# Designing a helical minibinder against a Lactobacillus SLAP domain

The site on this SLAP domain-containing protein from Lactobacillus poses a problem of mixed chemistry. Its strands and loops place exposed hydrophobic side chains among lysines, arginines, glutamates and bare backbone. A binder has to cover the greasy parts without stranding the polar groups beside them. The candidate here is a 77-residue minibinder with three helices.

Target sequence: MLDNAKVYRIKGGRFYRIGKNRFVKVGNVEKFTIQINMHATIAGRKNRKVHVSNSNGKHINKYVIAGHNYRFDRKKVIKGEVYYRIANKDQWIKENKLIFK

Starting binder sequence: SAFQDYFAQFIVALQQFKEAYNKGDKEGAAKALKDILFLYGQMKKQPGLSKKEKKQLYNARLAVKIVRDAFVDNFLQ

This is the structural model for those sequences.
Amino acid sequence: MLDNAKVYRIKGGRFYRIGKNRFVKVGNVEKFTIQINMHATIAGRKNRKVHVSNSNGKHINKYVIAGHNYRFDRKKVIKGEVYYRIANKDQWIKENKLIFK
Amino acid sequence: SAFQDYFAQFIVALQQFKEAYNKGDKEGAAKALKDILFLYGQMKKQPGLSKKEKKQLYNARLAVKIVRDAFVDNFLQ
């Protein structure tokens, strides 16, 4: 609940005051990310290579292995999909390619 | 527009959730989540959304899923 809050326009950006000397930039949802600590198995035929994406959802020349389990430390929305980041690596995988236990 | 005003508040509520979530503040996170759900509901009700606004609403729905799942996983399990 954002009582008495105002949108401020500063240097080409819009900001919303949320406390004493605290501001958030009003932007798109695709910049919102949250920290997690989850493990999941890569879906697909065992031992098949599954390419990972960069932080913009574009495939890069790196992969993970279907049937193997990995740790994920962040998730966010990229181009209408939920992506998970492999722990401590800028390597992202769509949620629908993960099996959570 | 009403949609854009709700969307701005929705973005702020997401940041408030993240802040409480990162501190382990279940009560603060729950309050922010309630605001997020309310604001999403209001955005969804708005008529005459532009193509851009429809995309913003779709992405907002996914953000709701992200924060709701995070709340359950971190505080309720």
């Amino acid at each position: 609940m954002l009582d008495n809050a105002k949108v401020y326009r500063i240097k080409g950006g819009r900001f919303y005051r949320i406390g004493k000397n605290r501001f958030v930039k009003v932007g798109n949802v695709e910049k919102f990310t949250i920290q997690i600590n989850m493990h999941a198995t890569i879906a697909g035929r065992k031992n098949r290579k599954v390419h990972v994406s960069n932080s913009n959802g574009k495939h890069i020349n790196k992969y993970v292995i279907a049937g193997h389990n990995y740790r994920f430390d962040r998730k966010k929305v990229i181009k209408g999909e939920v992506y998970y980041r492999i722990a401590n690596k800028d390597q992202w995988i769509k949620e629908n390619k993960l099996i959570f236990k | 527009s009403a949609f854009q005003d709700y969307f701005a508040q929705f973005i702020v509520a997401l940041q408030q959730f993240k802040e409480a979530y990162n501190k382990g503040d279940k009560e603060g996170a729950a309050k922010a989540l309630k605001d997020i759900l309310f604001l999403y509901g209001q955005m969804k009700k708005q008529p005459g959304l532009s193509k851009k606004e429809k995309k913003q609403l779709y992405n907002a729905r996914l953000a709701v899923k992200i924060v709701r799942d995070a709340f359950v996983d971190n505080f309720l399990q």

All structures and binding changes come from computer predictions, and none has been measured. Each variant is made from the baseline, the leading design at that point, and compared with it. Replacements are always in the binder.

## Helix 1 and the target's hydrophobic patches

The first variant combines V12D, L14R and Y58F. On helix 1, Val12 rests against target Leu2 and Tyr16, and Leu14 against target Phe32, while Tyr58 on helix 3 covers target Gly80. The set is predicted to weaken binding severely. No reliable pose emerges, plausibly because two charges land where hydrophobic side chains met.

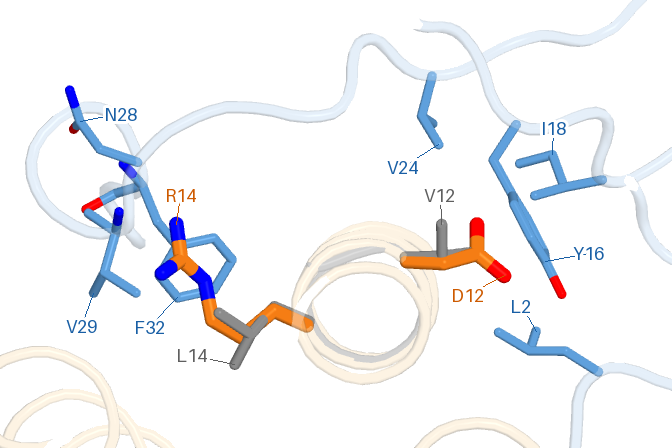
L14R and V12D are laid onto the earlier design's pose near target Leu2, Tyr16 and Phe32, with old side chains gray, new ones orange and target residues blue. Dashes in these pictures mark polar contacts in a single prediction; the text counts only contacts that most of the models share.

Q4E, F7I and L14V all fall on helix 1. Gln4 grazes target Arg14, Phe7 lies against target Val29, and Leu14 meets target Phe32. This variant underperforms badly in silico, and the model cannot place it with confidence. Isoleucine and valine branch at the beta carbon, so they may reach less far and suit the helix less well.

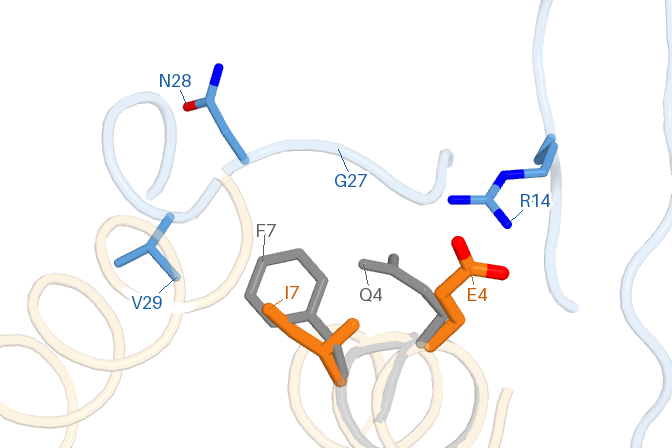
F7I and Q4E are laid onto the earlier design's pose beside target Arg14 and Val29.

I11V shortens the residue lying over target Gly27 and Val29. It comes with L62Y, at a helix 3 leucine nestled among target Val77, Gly80, Glu81 and Val82. The pair is expected to hurt a great deal. With no dependable pose, the cause is uncertain, but tyrosine may be too bulky for the leucine's niche.

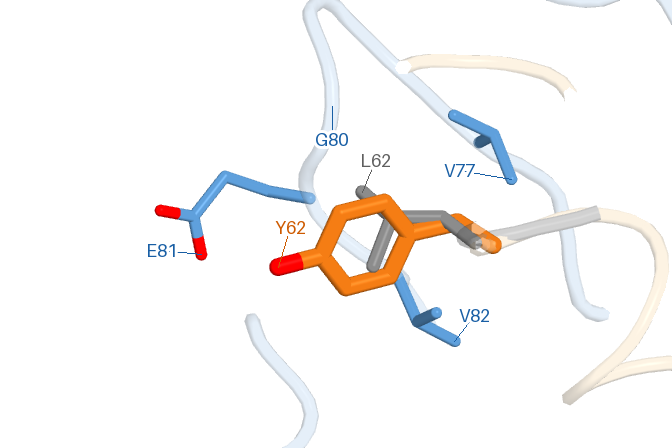
L62Y is shown with target Val77, Gly80, Glu81 and Val82.

V12T, L14I and F17Y are chemically modest replacements at residues touching target Leu2 and Tyr16, Phe32, and Ile34, respectively. Together they are predicted to impair binding sharply, leaving no convincing complex. Two add hydroxyls at nonpolar contacts and the third moves a branch point, which suggests that this face is sensitive to polarity, shape or both.

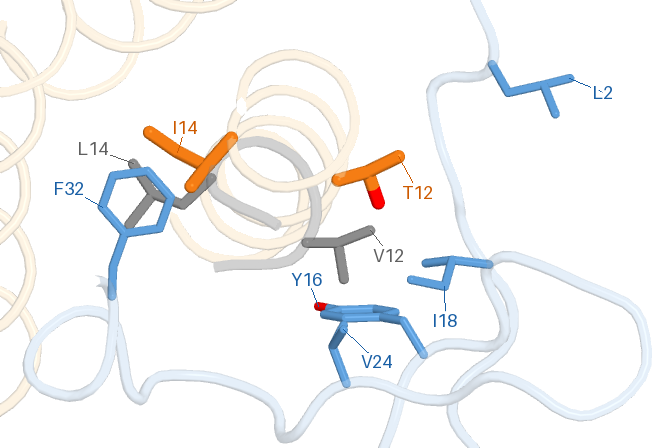
V12T and L14I appear near target Leu2, Tyr16 and Phe32.

## Contacts along helices 1 and 3

The next variant carries F17I, K65L and A70N. Phe17 contacts target Ile34, Lys65 forms a salt bridge with target Glu95, and Ala70 only brushes target Ile34 and Lys75. A large loss of binding is predicted, and the pose is unresolved. Leucine cannot keep the salt bridge, though losing the aromatic ring or putting an amide near Ile34 could matter as much.

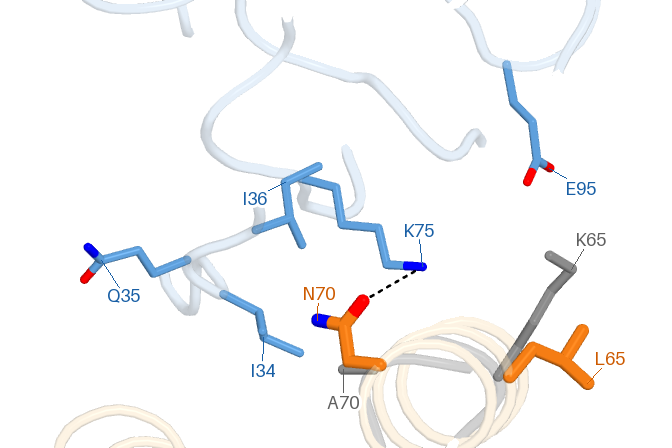
A70N and K65L are drawn with target Ile34, Lys75 and Glu95.

F10E, V12A and E19K alter a phenylalanine just within reach of target Val29, the valine against target Leu2 and Tyr16, and a glutamate paired with target Arg22. The combination is expected to hurt substantially. It yields no trustworthy pose, perhaps because it strips away hydrophobic surface while turning an attractive charge pair into a repulsive one.

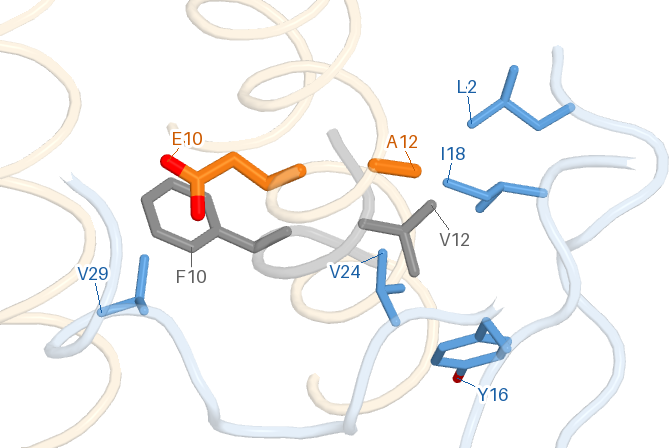
V12A and F10E are shown near target Leu2, Tyr16 and Val29.

I11M, A60W and I66Q come together. Ile11 covers target Gly27 and Val29, Ala60 skims Val29, and Ile66 lies against target Lys75, Lys76 and Val82. The variant underperforms in silico. Trp60 reaches target Asn28, Val29 and Phe32, and Gln66 hydrogen-bonds to Lys75 while keeping Val82, but Met11 shifts to target Tyr16. Binder Phe7, Ala8 and Phe17 lose their contacts with target Val29, Val26 and Ile34, so the new interactions seem to come at the cost of seating helix 1.

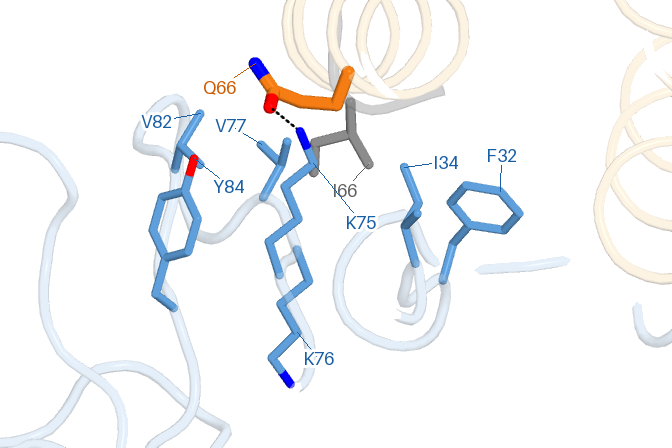
I66Q is shown with target Lys75, Lys76 and Val82.

Y21G removes a ring that rests on target Ile34, in a residue that also hydrogen-bonds to the backbone of target Gln35. L62N accompanies it at the niche around target Val77 and Val82. Binding is predicted to diminish drastically, with no credible placement. Both replacements give up nonpolar surface, and glycine may also loosen the helix.

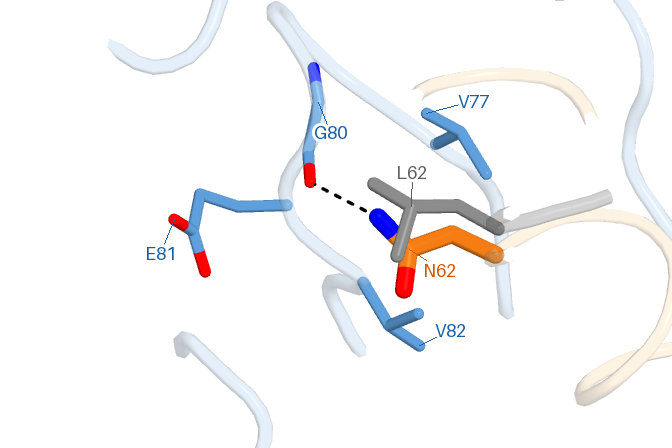
L62N appears among target Val77, Gly80, Glu81 and Val82.

I11V returns, again at the contact with target Gly27 and Val29, now with Q15R at a glutamine touching target Val24. This pair is predicted to weaken binding. Val11 keeps only Gly27, while Arg15 still touches Val24. Binder Phe10 gains target Val29 and binder Ile66 gains target Phe32 and Ile34, but the Glu19 salt bridge and binder Asn59's contact with target Val77 disappear. Valine may be too short here. Since it can still give a pose, L62Y becomes the likelier cause of the earlier, larger loss.

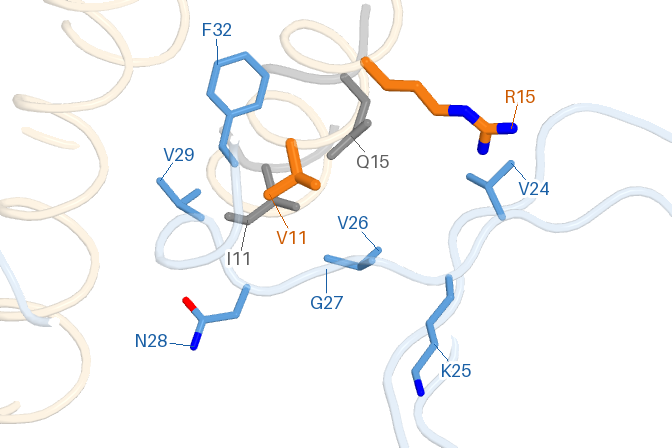
I11V and Q15R are drawn with target Val24, Gly27 and Val29.

## The target loops at Phe32 and Gly80

K18E, I36V and Y58H span all three helices. Lys18 leans on target Phe32 and hydrogen-bonds to the backbone of target Thr33, Ile36 has no lasting target contact, and Tyr58 covers target Gly80. The variant is predicted to improve binding and becomes the baseline.

His58 still covers Gly80 and adds a hydrogen bond to its backbone, as does binder Asn59. Glu18 keeps Phe32 but loses the Thr33 bond, and Val36 stays out of contact. Binder Ile11 gains target Asn28, binder Ile66 gains target Ile34, and an unfavorable approach of binder Asp69 to target Glu95 disappears. These changes apparently outweigh losing the Gln15 contact and Glu19 salt bridge. Better pairing with the loop backbone is a plausible explanation, but no replacement is isolated.

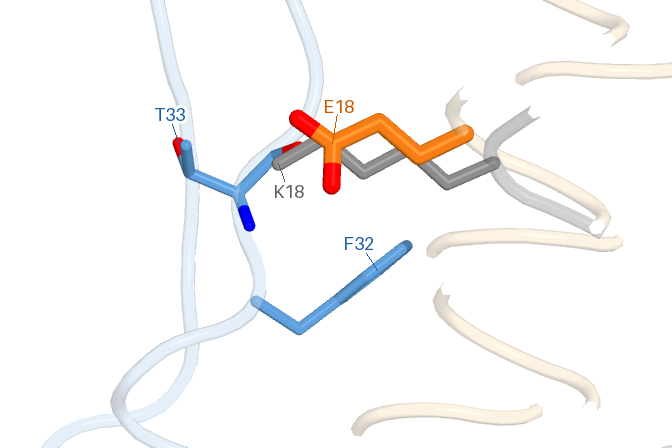
K18E is shown beside target Phe32 and Thr33.

I11K, L14I and A60I are tested on this baseline, where Ile11 spans target Val26 through Val29, Leu14 meets target Phe32, and Ala60 lightly touches Val29. Predicted binding weakens greatly, and no pose is secure. Lysine may be costly to bury against that loop, and every replacement of Leu14 so far has accompanied a large loss.

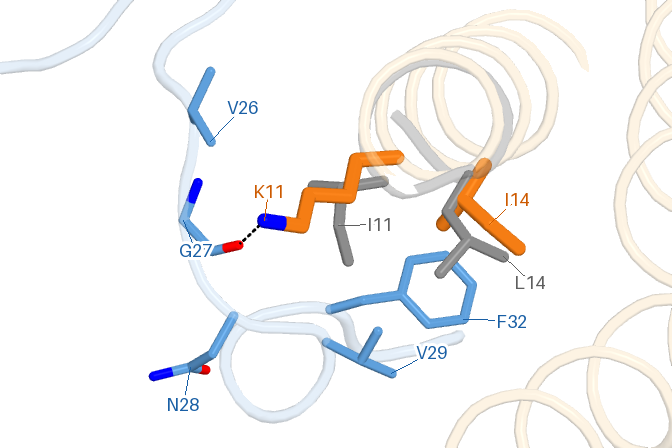
I11K and L14I appear with target Val26, Gly27, Asn28, Val29 and Phe32.

In Q16M, F17L and D35W, only Phe17 has a consistent partner in the baseline, target Ile34. The set underperforms by a wide margin in silico. Trp35 reaches target Leu2, but neither Met16 nor Leu17 holds a target contact. Binder Glu18 gains a hydrogen bond to target Thr33, and binder Ala70 now touches Ile34. Losing the Phe17 ring is a reasonable suspect, although the contacts hardly explain so large a drop.

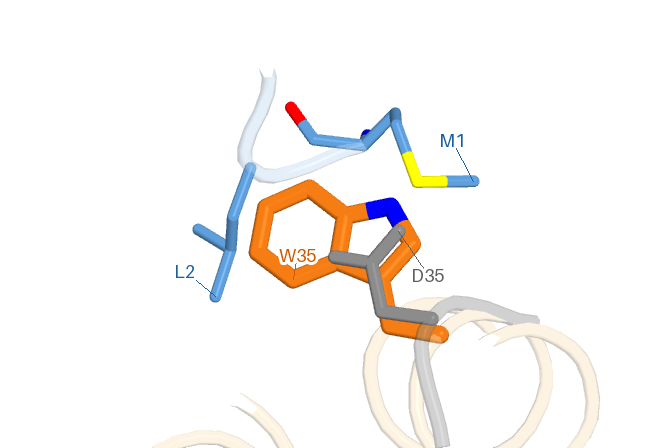
D35W is drawn with target Met1 and Leu2.

I11H, H58K and I66V alter the isoleucine over target Val26 through Val29, the histidine bonded to target Gly80, and the isoleucine against target Ile34, Lys75, Lys76 and Val82. They are predicted to impair binding heavily. The model finds no firm arrangement, possibly because three well-fitted contacts change shape at once.

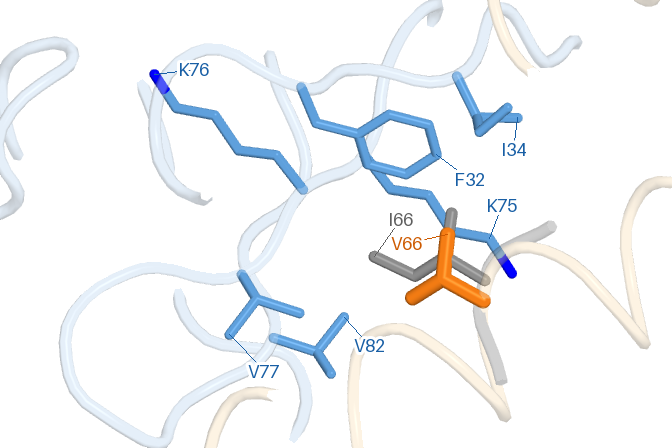
I66V is shown with target Ile34, Lys75, Lys76 and Val82.

## The target's N-terminus and the interface rim

L39F, K65R and R68K are combined next. Leu39 on helix 2 and Arg68 on helix 3 have no regular target partners, while Lys65 pairs with target Glu95. The variant is predicted to boost binding, and all three replacements enter the baseline. Phe39 reaches target Leu2, Arg65 preserves the salt bridge, and Lys68 remains free. The larger ring probably adds useful nonpolar contact, though arginine may also pair better with the glutamate.

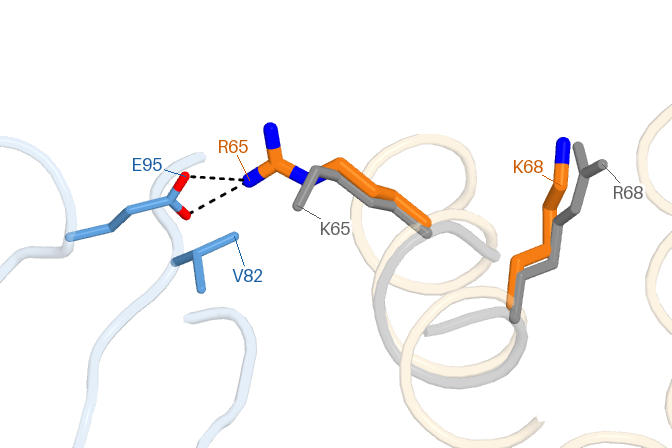
K65R and R68K appear near target Val82 and Glu95.

F7L replaces the ring against target Val29, and A70V enlarges a residue at the fringe of target Ile34. The pair is expected to help and is carried forward. Val70 makes a full contact with Ile34. Leu7 only grazes Val29, but binder Phe10 now settles against it. Binder Glu18 moves from target Phe32 to Ile34, which binder Ile66 leaves. Valine may fill a small gap, and position 7 evidently can do without a ring, at least in this combination.

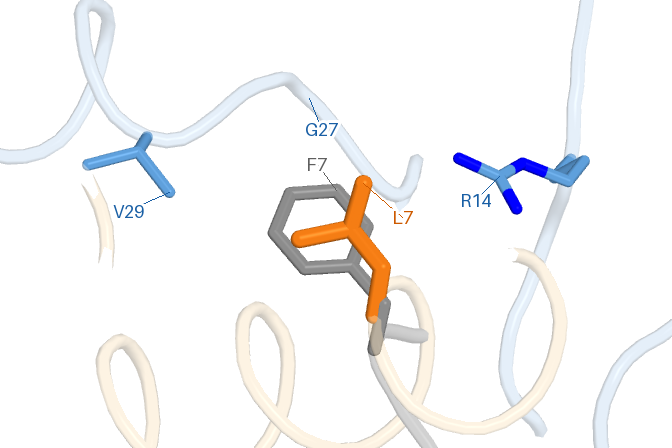
F7L is shown with target Arg14, Gly27 and Val29.

D35M, F38N and A63G follow. In this baseline, Asp35 and Phe38 both touch target Met1, and Ala63 sits at the edge of target Val29 and Val77. Predicted binding is essentially unchanged, so the baseline stays. Met35 contacts target Leu2, Asn38 loses touch with the target, and Gly63 still skims Val77. Binder Glu18 returns from Ile34 to Phe32. The Met1 contacts may be dispensable, or their loss may be offset at Leu2.

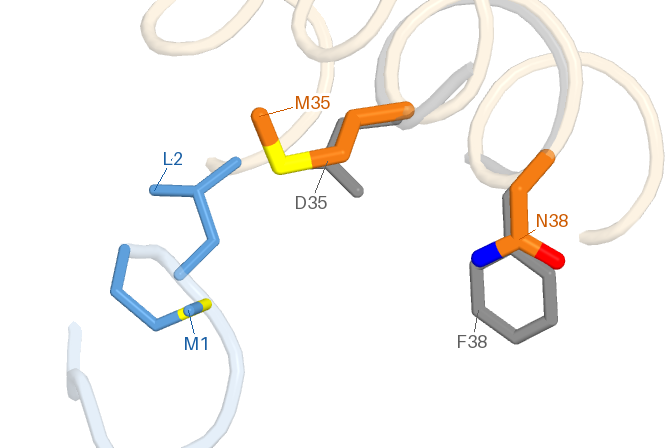
D35M and F38N are drawn with target Met1 and Leu2.

Q16R, F39L and L62F change a glutamine that brushes target Leu2, the ring resting on Leu2, and the leucine among target Val77, Gly80, Glu81 and Val82. Binding is predicted to diminish. Neither Arg16 nor Leu39 holds the target, and Phe62 keeps its neighbors except Glu81. Binder Val12 gains target Val24, but binder Ala8, Ile11 and Glu18 lose target Val7, Val26 and Ile34, respectively. Both the lost Leu2 contact and a poorer fit at position 62 could contribute.

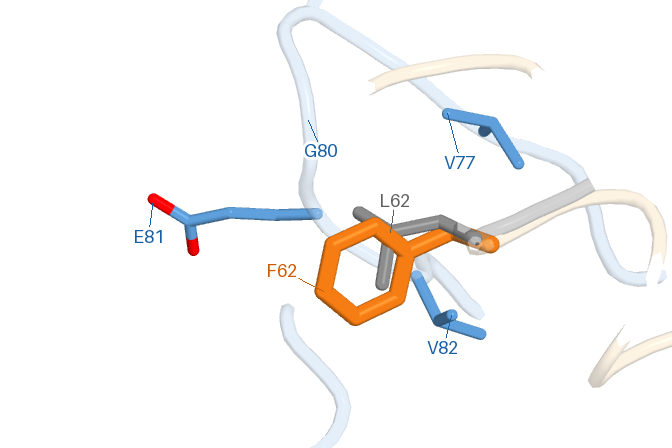
L62F is shown among target Val77, Gly80, Glu81 and Val82.

## What the target asks of a binder

The best design carries F7L, K18E, I36V, L39F, Y58H, K65R, R68K and A70V. It far outperforms the starting binder in silico, and its interface is modelled with confidence.

Final binder sequence: SAFQDYLAQFIVALQQFEEAYNKGDKEGAAKALKDVLFFYGQMKKQPGLSKKEKKQLHNARLAVRIVKDVFVDNFLQ

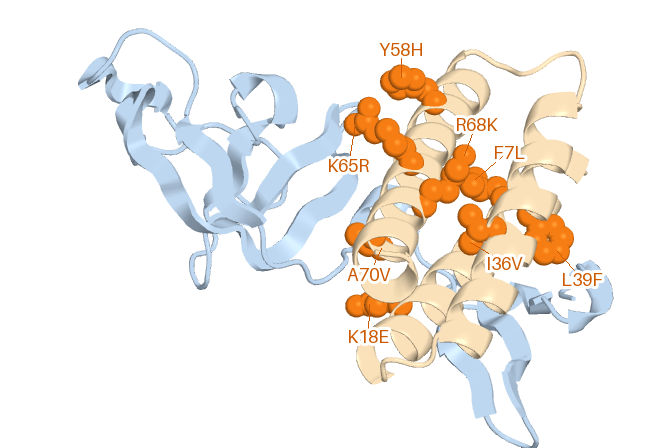
The whole final complex is shown with the target pale blue, the binder pale orange and the side chains that differ from the start as orange spheres.

The predictions favor a closely fitted hydrophobic core. On helix 1, that means Ile11 over target Val26 through Val29, Val12 against target Leu2 and Tyr16, Leu14 on target Phe32, and the rings of Phe17 and Tyr21 on target Ile34. On helix 3, it means Leu62 beside target Val77 and Val82, and Ile66 against target Lys75, Lys76 and Val82. Every variant altering one of these residues is predicted to bind less well, although each includes other replacements.

Around that core, the predictions favor a little more nonpolar reach, with binder Phe39 toward target Leu2 and Val70 toward target Ile34. They also favor polar groups with specific partners: His58 and Asn59 at the backbone of target Gly80, a positive side chain at position 65 for target Glu95, and Glu18, which forms a salt bridge with target Arg74 in the final model.

The changes to avoid, on this computed evidence, are charges or hydroxyls in the core, shorter side chains at its contacts, and aromatic rings at position 62. Even a swap between leucine and isoleucine deserves caution, and an added contact is worth little if it unseats helix 1.